Interviewer: What is the target, and where does the binder sit?

Designer: It is a carrier domain-containing protein from the PVC group of bacteria, possibly just one domain. A 75-residue minibinder lies against a helical surface and nearby loops, where hydrophobic and charged residues mix. All structures and binding effects here are computed, not measured.

Interviewer: The target sequence is: MQNGKDEILKNVKVIISQALKAEESKVHLHSSLIRDLGAESIDFLDIVFRLEKTFKIKIPKGELFPEKLLTDARFVQDGKVTPAGLEELKKRISNSNLDHFAKNPLVANLGEVFTVGMIVGYLSEKLAAVSK

The starting binder is: SGRVQRIIASVTASLARIAANQGLEEAIDYLHDQGVENESKLSLRDQDAVQRAGMRELRRLRPRERARLERESGQ

The predicted pose of the binder on its target:
Amino acid sequence: MQNGKDEILKNVKVIISQALKAEESKVHLHSSLIRDLGAESIDFLDIVFRLEKTFKIKIPKGELFPEKLLTDARFVQDGKVTPAGLEELKKRISNSNLDHFAKNPLVANLGEVFTVGMIVGYLSEKLAAVSK
Amino acid sequence: SGRVQRIIASVTASLARIAANQGLEEAIDYLHDQGVENESKLSLRDQDAVQRAGMRELRRLRPRERARLERESGQ
Repeated sequence: MQNGKDEILKNVKVIISQALKAEESKVHLHSSLIRDLGAESIDFLDIVFRLEKTFKIKIPKGELFPEKLLTDARFVQDGKVTPAGLEELKKRISNSNLDHFAKNPLVANLGEVFTVGMIVGYLSEKLAAVSK
Repeated sequence: SGRVQRIIASVTASLARIAANQGLEEAIDYLHDQGVENESKLSLRDQDAVQRAGMRELRRLRPRERARLERESGQ
């Protein structure tokens, strides 16, 4: 139902605005948390906690923001995400930023794929699984 | 309650110790792990209070990075 994702986005905008001290009007599905909204590592923890509280779910460490993937030599070599690493990211993220990232998968640019839309997509799937 | 305040005191002291000895990223991991542990031990309200206090402490513990950035932008 259209309202499901619209309602999720509405709540995510409030959460992001509160966690990052950003205007809600600047929070869009394509906004990068790091590049567009200024998130730092501690802000990801705050965001996860607020999401868990608001949506009444549990978000295991690494499930939304898969930081441990970046420490695995199978997935990262010479400052780039390997084809195996890209496959793992695609299991969790489906957005145009990931498609663009994949053309030159520098780890330094990986933060661009952590978008508001990624969070909304994650929640949509998570909430569908919990409610069933 | 007094129990929640003792937990907050313990968590904030641990955050400071971990950040000093291991770094801020390890302190962030610690607070996340405490949140998971507290899910079965505390009410939702008390969980929120502990987490908010922990986030406040983490933001206070980044003074080296923040002070450095403030000095650089002030120059």

Each round changes the template, our best design so far. Where does M55V stand relative to the start?

Designer: Ahead in predicted binding, so it becomes the template. Met55, in the binder's third helix, touches the target's Ile42, Leu45 and Asp46, whereas valine meets Asp46 and Phe49. Binder Arg59 gains a hydrogen bond to the backbone of target Ala19, though binder Asp48 loses Phe49. The smaller side chain may let the helix settle differently.

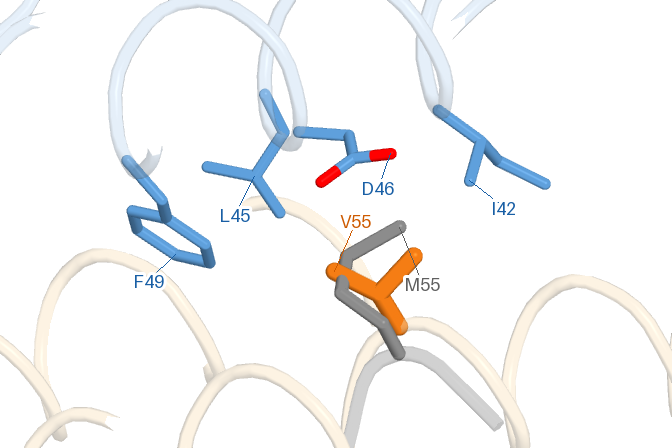
M55V, with the old side chain gray, the new one orange, and target Ile42, Leu45, Asp46 and Phe49 blue. Each close-up shows one of several predicted models, with close polar atoms joined by dashes; the text counts only contacts that most of the models share.

Interviewer: How would you characterise the impact of D48Y on the bound state?

Designer: It is predicted to be greatly stabilised, and the change is kept. This third-helix position gives up a salt bridge to target Lys53, but tyrosine rests against both that lysine and Phe49. The binder's Glu39, Leu44 and Gln47 also engage Lys53. Covering nonpolar surface while neighbours satisfy the charge probably explains the gain.

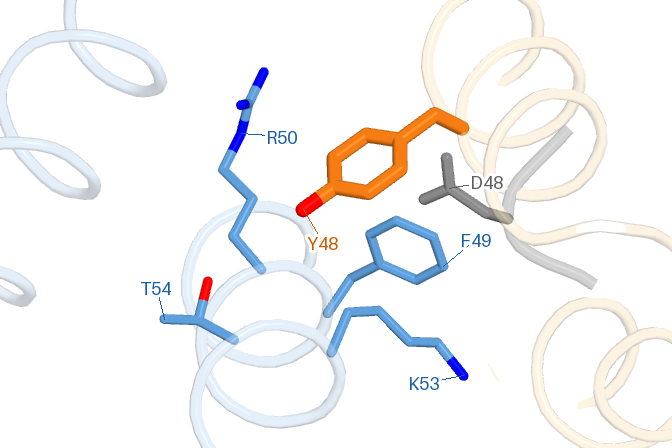
D48Y beside target Phe49, Arg50, Lys53 and Thr54.

Interviewer: Does V55S impair binding?

Designer: Yes, predicted binding is impaired, so valine stays. Serine hydrogen-bonds to target Asp46, which also gains polar contacts with binder Gln51 and Arg59, but Arg59 loses its bond to target Ala19. Extra polar contacts apparently do not replace a compact nonpolar fit.

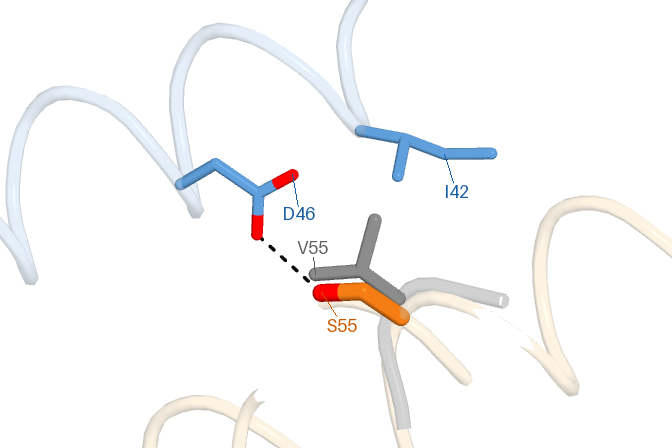
V55S beside target Ile42 and Asp46.

Interviewer: I'm deciding whether to order Y48W. Does it bind better or worse than the template?

Designer: Neither, it is expected to be about the same, and tyrosine stays. Tryptophan keeps the target's Phe49 and Lys53 and also reaches Arg50, with no evident benefit.

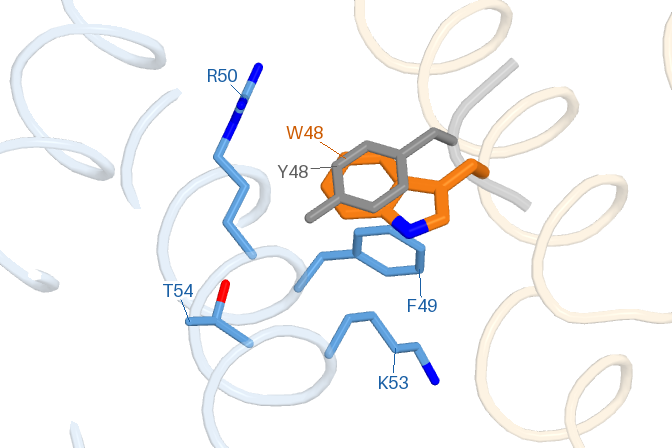
Y48W beside target Phe49, Arg50, Lys53 and Thr54.

Interviewer: Where does I28M stand?

Designer: Level with the template in the predictions, so it is not adopted. In the binder's second helix, methionine covers the same target residues as isoleucine: Ser41, Ile42 and Leu45. Binder Glu25 loses its hydrogen bond to Ser41, while binder Tyr48 picks up target Arg50.

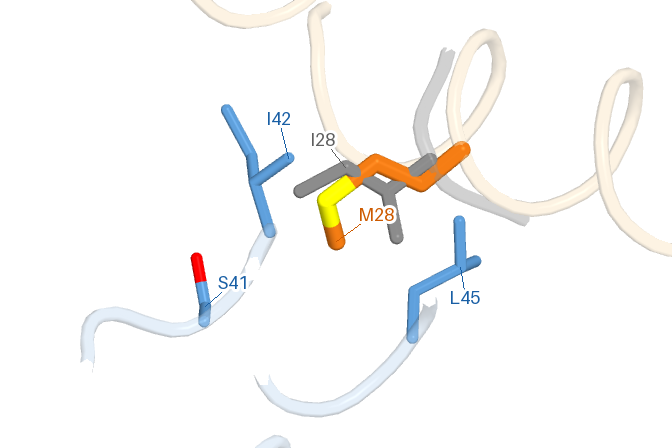
I28M beside target Ser41, Ile42 and Leu45.

Interviewer: What does H32E do to the bound state?

Designer: The modelled complex is strongly destabilised, so histidine stays. From the second helix, both side chains lie against target Leu45 and Lys61, and glutamate even adds a salt bridge to the lysine. The contacts do not explain the loss.

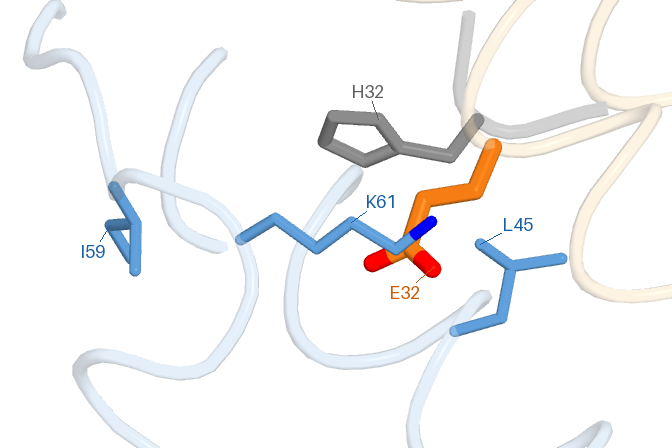
H32E beside target Leu45, Ile59 and Lys61.

Interviewer: Does I28W impair binding?

Designer: Yes, predicted binding falls sharply, and we keep isoleucine. Tryptophan retains target Ser41 and Ile42 but loses Leu45. Elsewhere, binder Glu25, His32 and Arg59 lose contacts with Ser41, Leu45 and Ile42, respectively. Since flexible methionine is tolerated, the rigid double ring is probably too bulky.

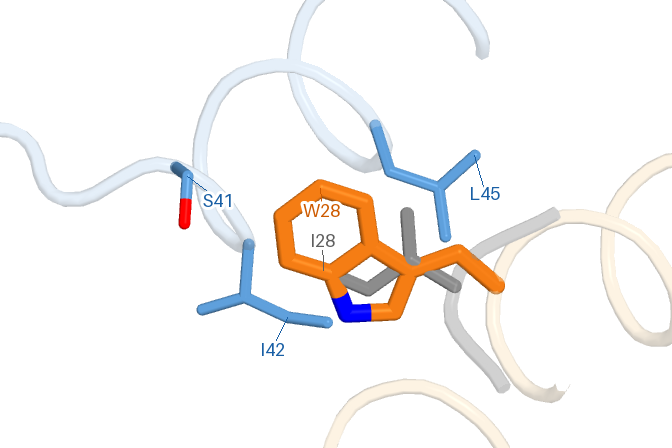
I28W beside target Ser41, Ile42 and Leu45.

Interviewer: If I order Q51H, should I expect better or worse binding?

Designer: Better, by prediction, and it joins M55V and D48Y in the template. Gln51, in the binder's third helix, touches only target Phe49. Histidine keeps that contact, reaches Leu45 and hydrogen-bonds to Asp46. A ring with polar nitrogens seems suited to this boundary between greasy and acidic surface.

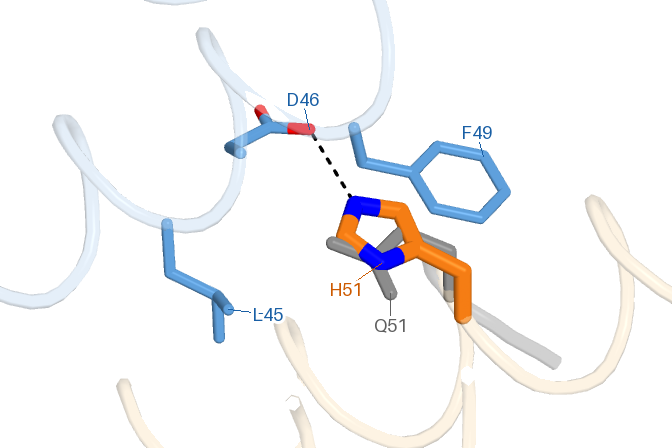
Q51H beside target Leu45, Asp46 and Phe49.

Interviewer: Where does R52D stand against that template?

Designer: Level in computed binding, so arginine stays. Arg52, in the binder's third helix, has no steady target contact. Aspartate forms a salt bridge with target Arg50 but sits near target Asp46, so attraction and repulsion may cancel.

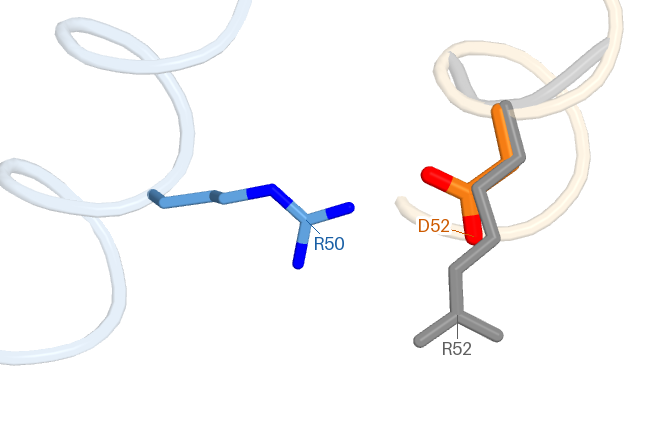
R52D beside target Arg50.

Interviewer: How does E70A affect the bound state?

Designer: It is essentially unaltered in the model, and the change is set aside. Neither side chain holds any contact with the target from this far along the third helix.

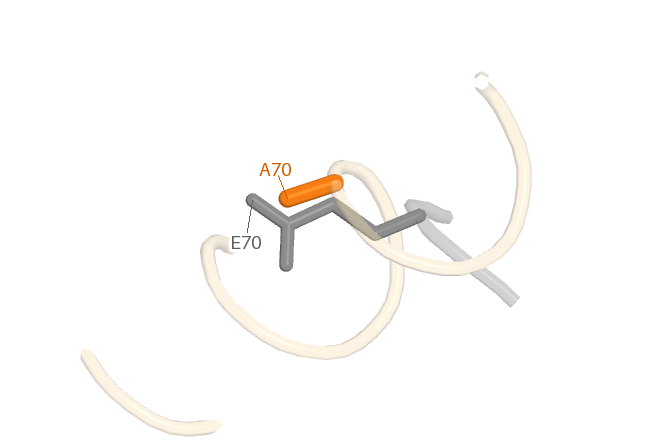
E70A, with no target residue close enough to draw.

Interviewer: Does H32E impair binding on the current template?

Designer: No, predicted binding is left intact, though histidine stays. Both residues again touch target Leu45 and Lys61, this time without the salt bridge. The template differs from the earlier attempt only by Q51H, so His51 may cushion the change through its own contact with Leu45, but that is uncertain.

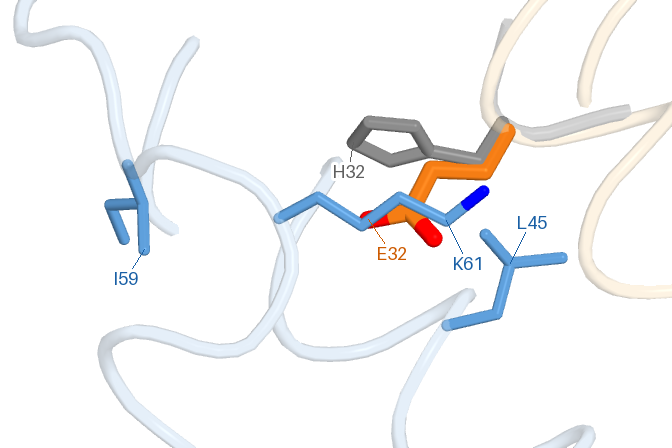
H32E beside target Leu45, Ile59 and Lys61.

Interviewer: Would E39D bind better or worse?

Designer: Neither, the prediction is about the same, so glutamate remains. The shorter acid in the second helix keeps salt bridges to target Lys53 and Lys58. It loses packing against Lys58 and moves clear of target Glu52, while binder Glu25 approaches another like charge, target Glu67. These shifts may offset one another.

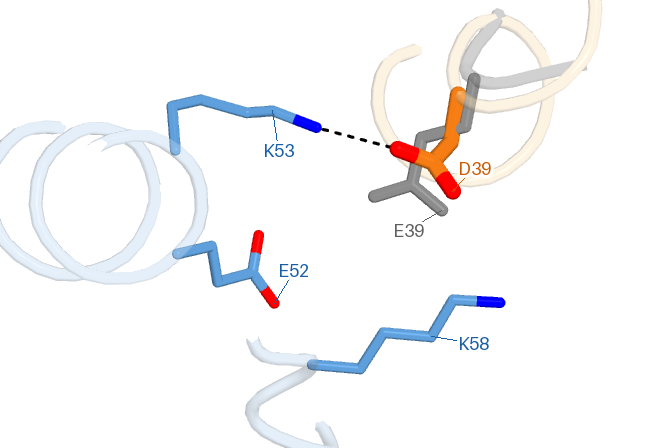
E39D beside target Glu52, Lys53 and Lys58.

Interviewer: Where does E26P stand?

Designer: Level in predicted binding, and it is not carried forward. Neither residue at this second-helix position steadily touches the target. Binder Leu24 gains target Ile42 while binder His51 loses Leu45, perhaps a small readjustment around proline's constrained backbone.

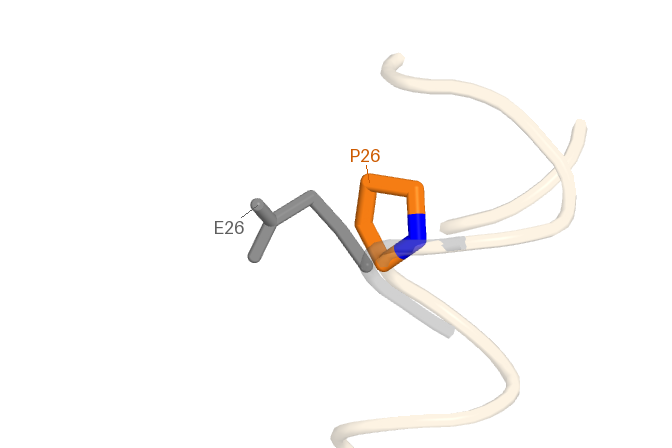
E26P, with no target residue close enough to draw.

Interviewer: What is the impact of Q47R on the bound state?

Designer: It is predicted to be destabilised, so glutamine stays. From the third helix, binder Gln47 hydrogen-bonds to target Lys53. Arginine lies against target Phe49 instead, and binder Glu39 also loses its salt bridge to Lys53. A positive side chain cannot accept the lysine's hydrogen bond and may repel it.

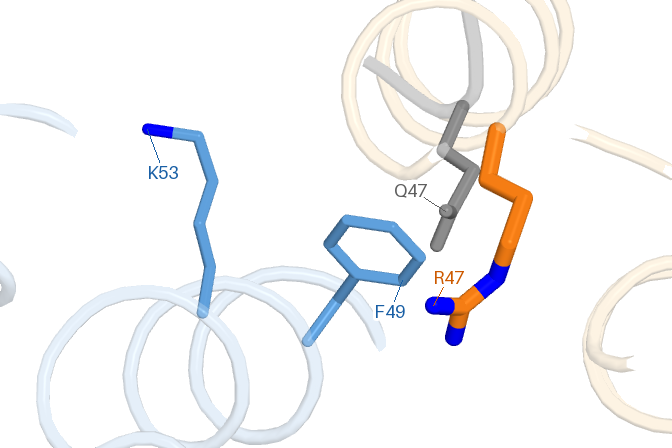
Q47R beside target Phe49 and Lys53.

Interviewer: Does Y48K impair binding?

Designer: No, modelled binding is left intact, and the template stands. Lysine loses target Lys53 but still touches Phe49, while binder Asp29 gains a salt bridge to target Lys61. A ring therefore seems optional here, provided the side chain is long enough to cover Phe49.

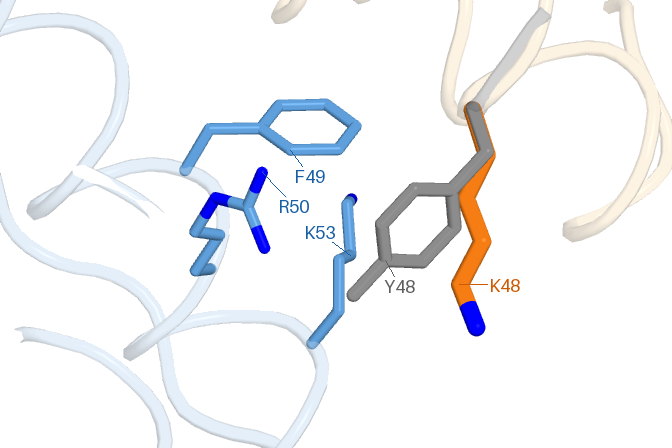
Y48K beside target Phe49, Arg50 and Lys53.

Interviewer: Suppose I order Q47F. Is it better or worse?

Designer: Much worse, with a large drop in predicted binding, so it is rejected. Phenylalanine touches target Phe49 and Lys53 but cannot supply glutamine's hydrogen bond. Binder Leu44 also loses Lys53, and binder Arg59 loses target Ile42. Both replacements at position 47 remove that hydrogen bond, suggesting it matters.

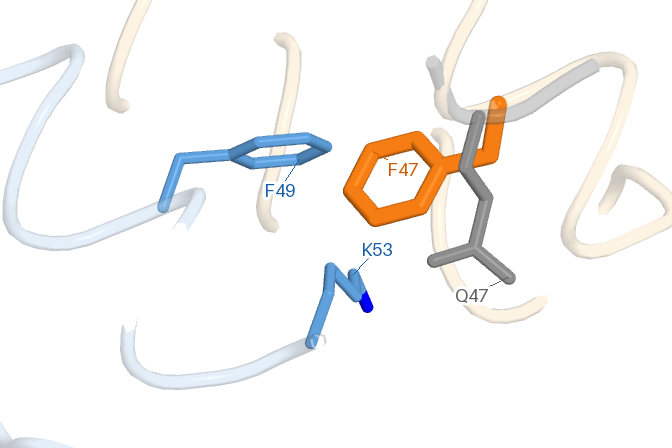
Q47F beside target Phe49 and Lys53.

Interviewer: Which design is best overall?

Designer: The one carrying M55V, D48Y and Q51H. It is predicted to bind far better than the start, with a confidently modelled interface. Its sequence is: SGRVQRIIASVTASLARIAANQGLEEAIDYLHDQGVENESKLSLRDQYAVHRAGVRELRRLRPRERARLERESGQ

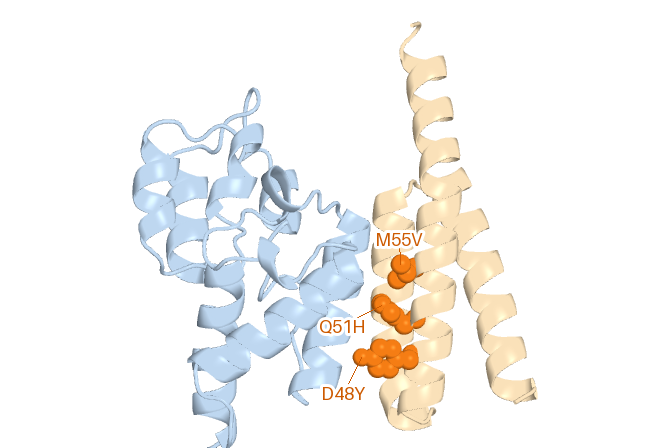
The final complex, with the target pale blue, the binder pale orange, and side chains that differ from the start as orange spheres.

Interviewer: What does this target want from a binder?

Designer: The predictions favor covering the target's Ile42, Leu45 and Phe49 while satisfying the charges around them. On the binder, that means isoleucine or methionine at 28, compact nonpolar valine at 55, and histidine at 51 to combine packing with a hydrogen bond to target Asp46. Position 48 suits a long or aromatic side chain reaching target Phe49.

Around that centre, they favor binder Gln47 bonding to target Lys53, and an acid at 39 pairing with target Lys53 and Lys58. Binder Arg59 and Arg62 meet the target's acidic Glu40, Asp43 and Asp46, though no round changes them.

They disfavor tryptophan at 28, serine at 55, aspartate at 48, and arginine or phenylalanine at 47. Histidine is the safer choice at 32, where glutamate is at best neutral. An added salt bridge or hydrogen bond does not by itself mean better predicted binding.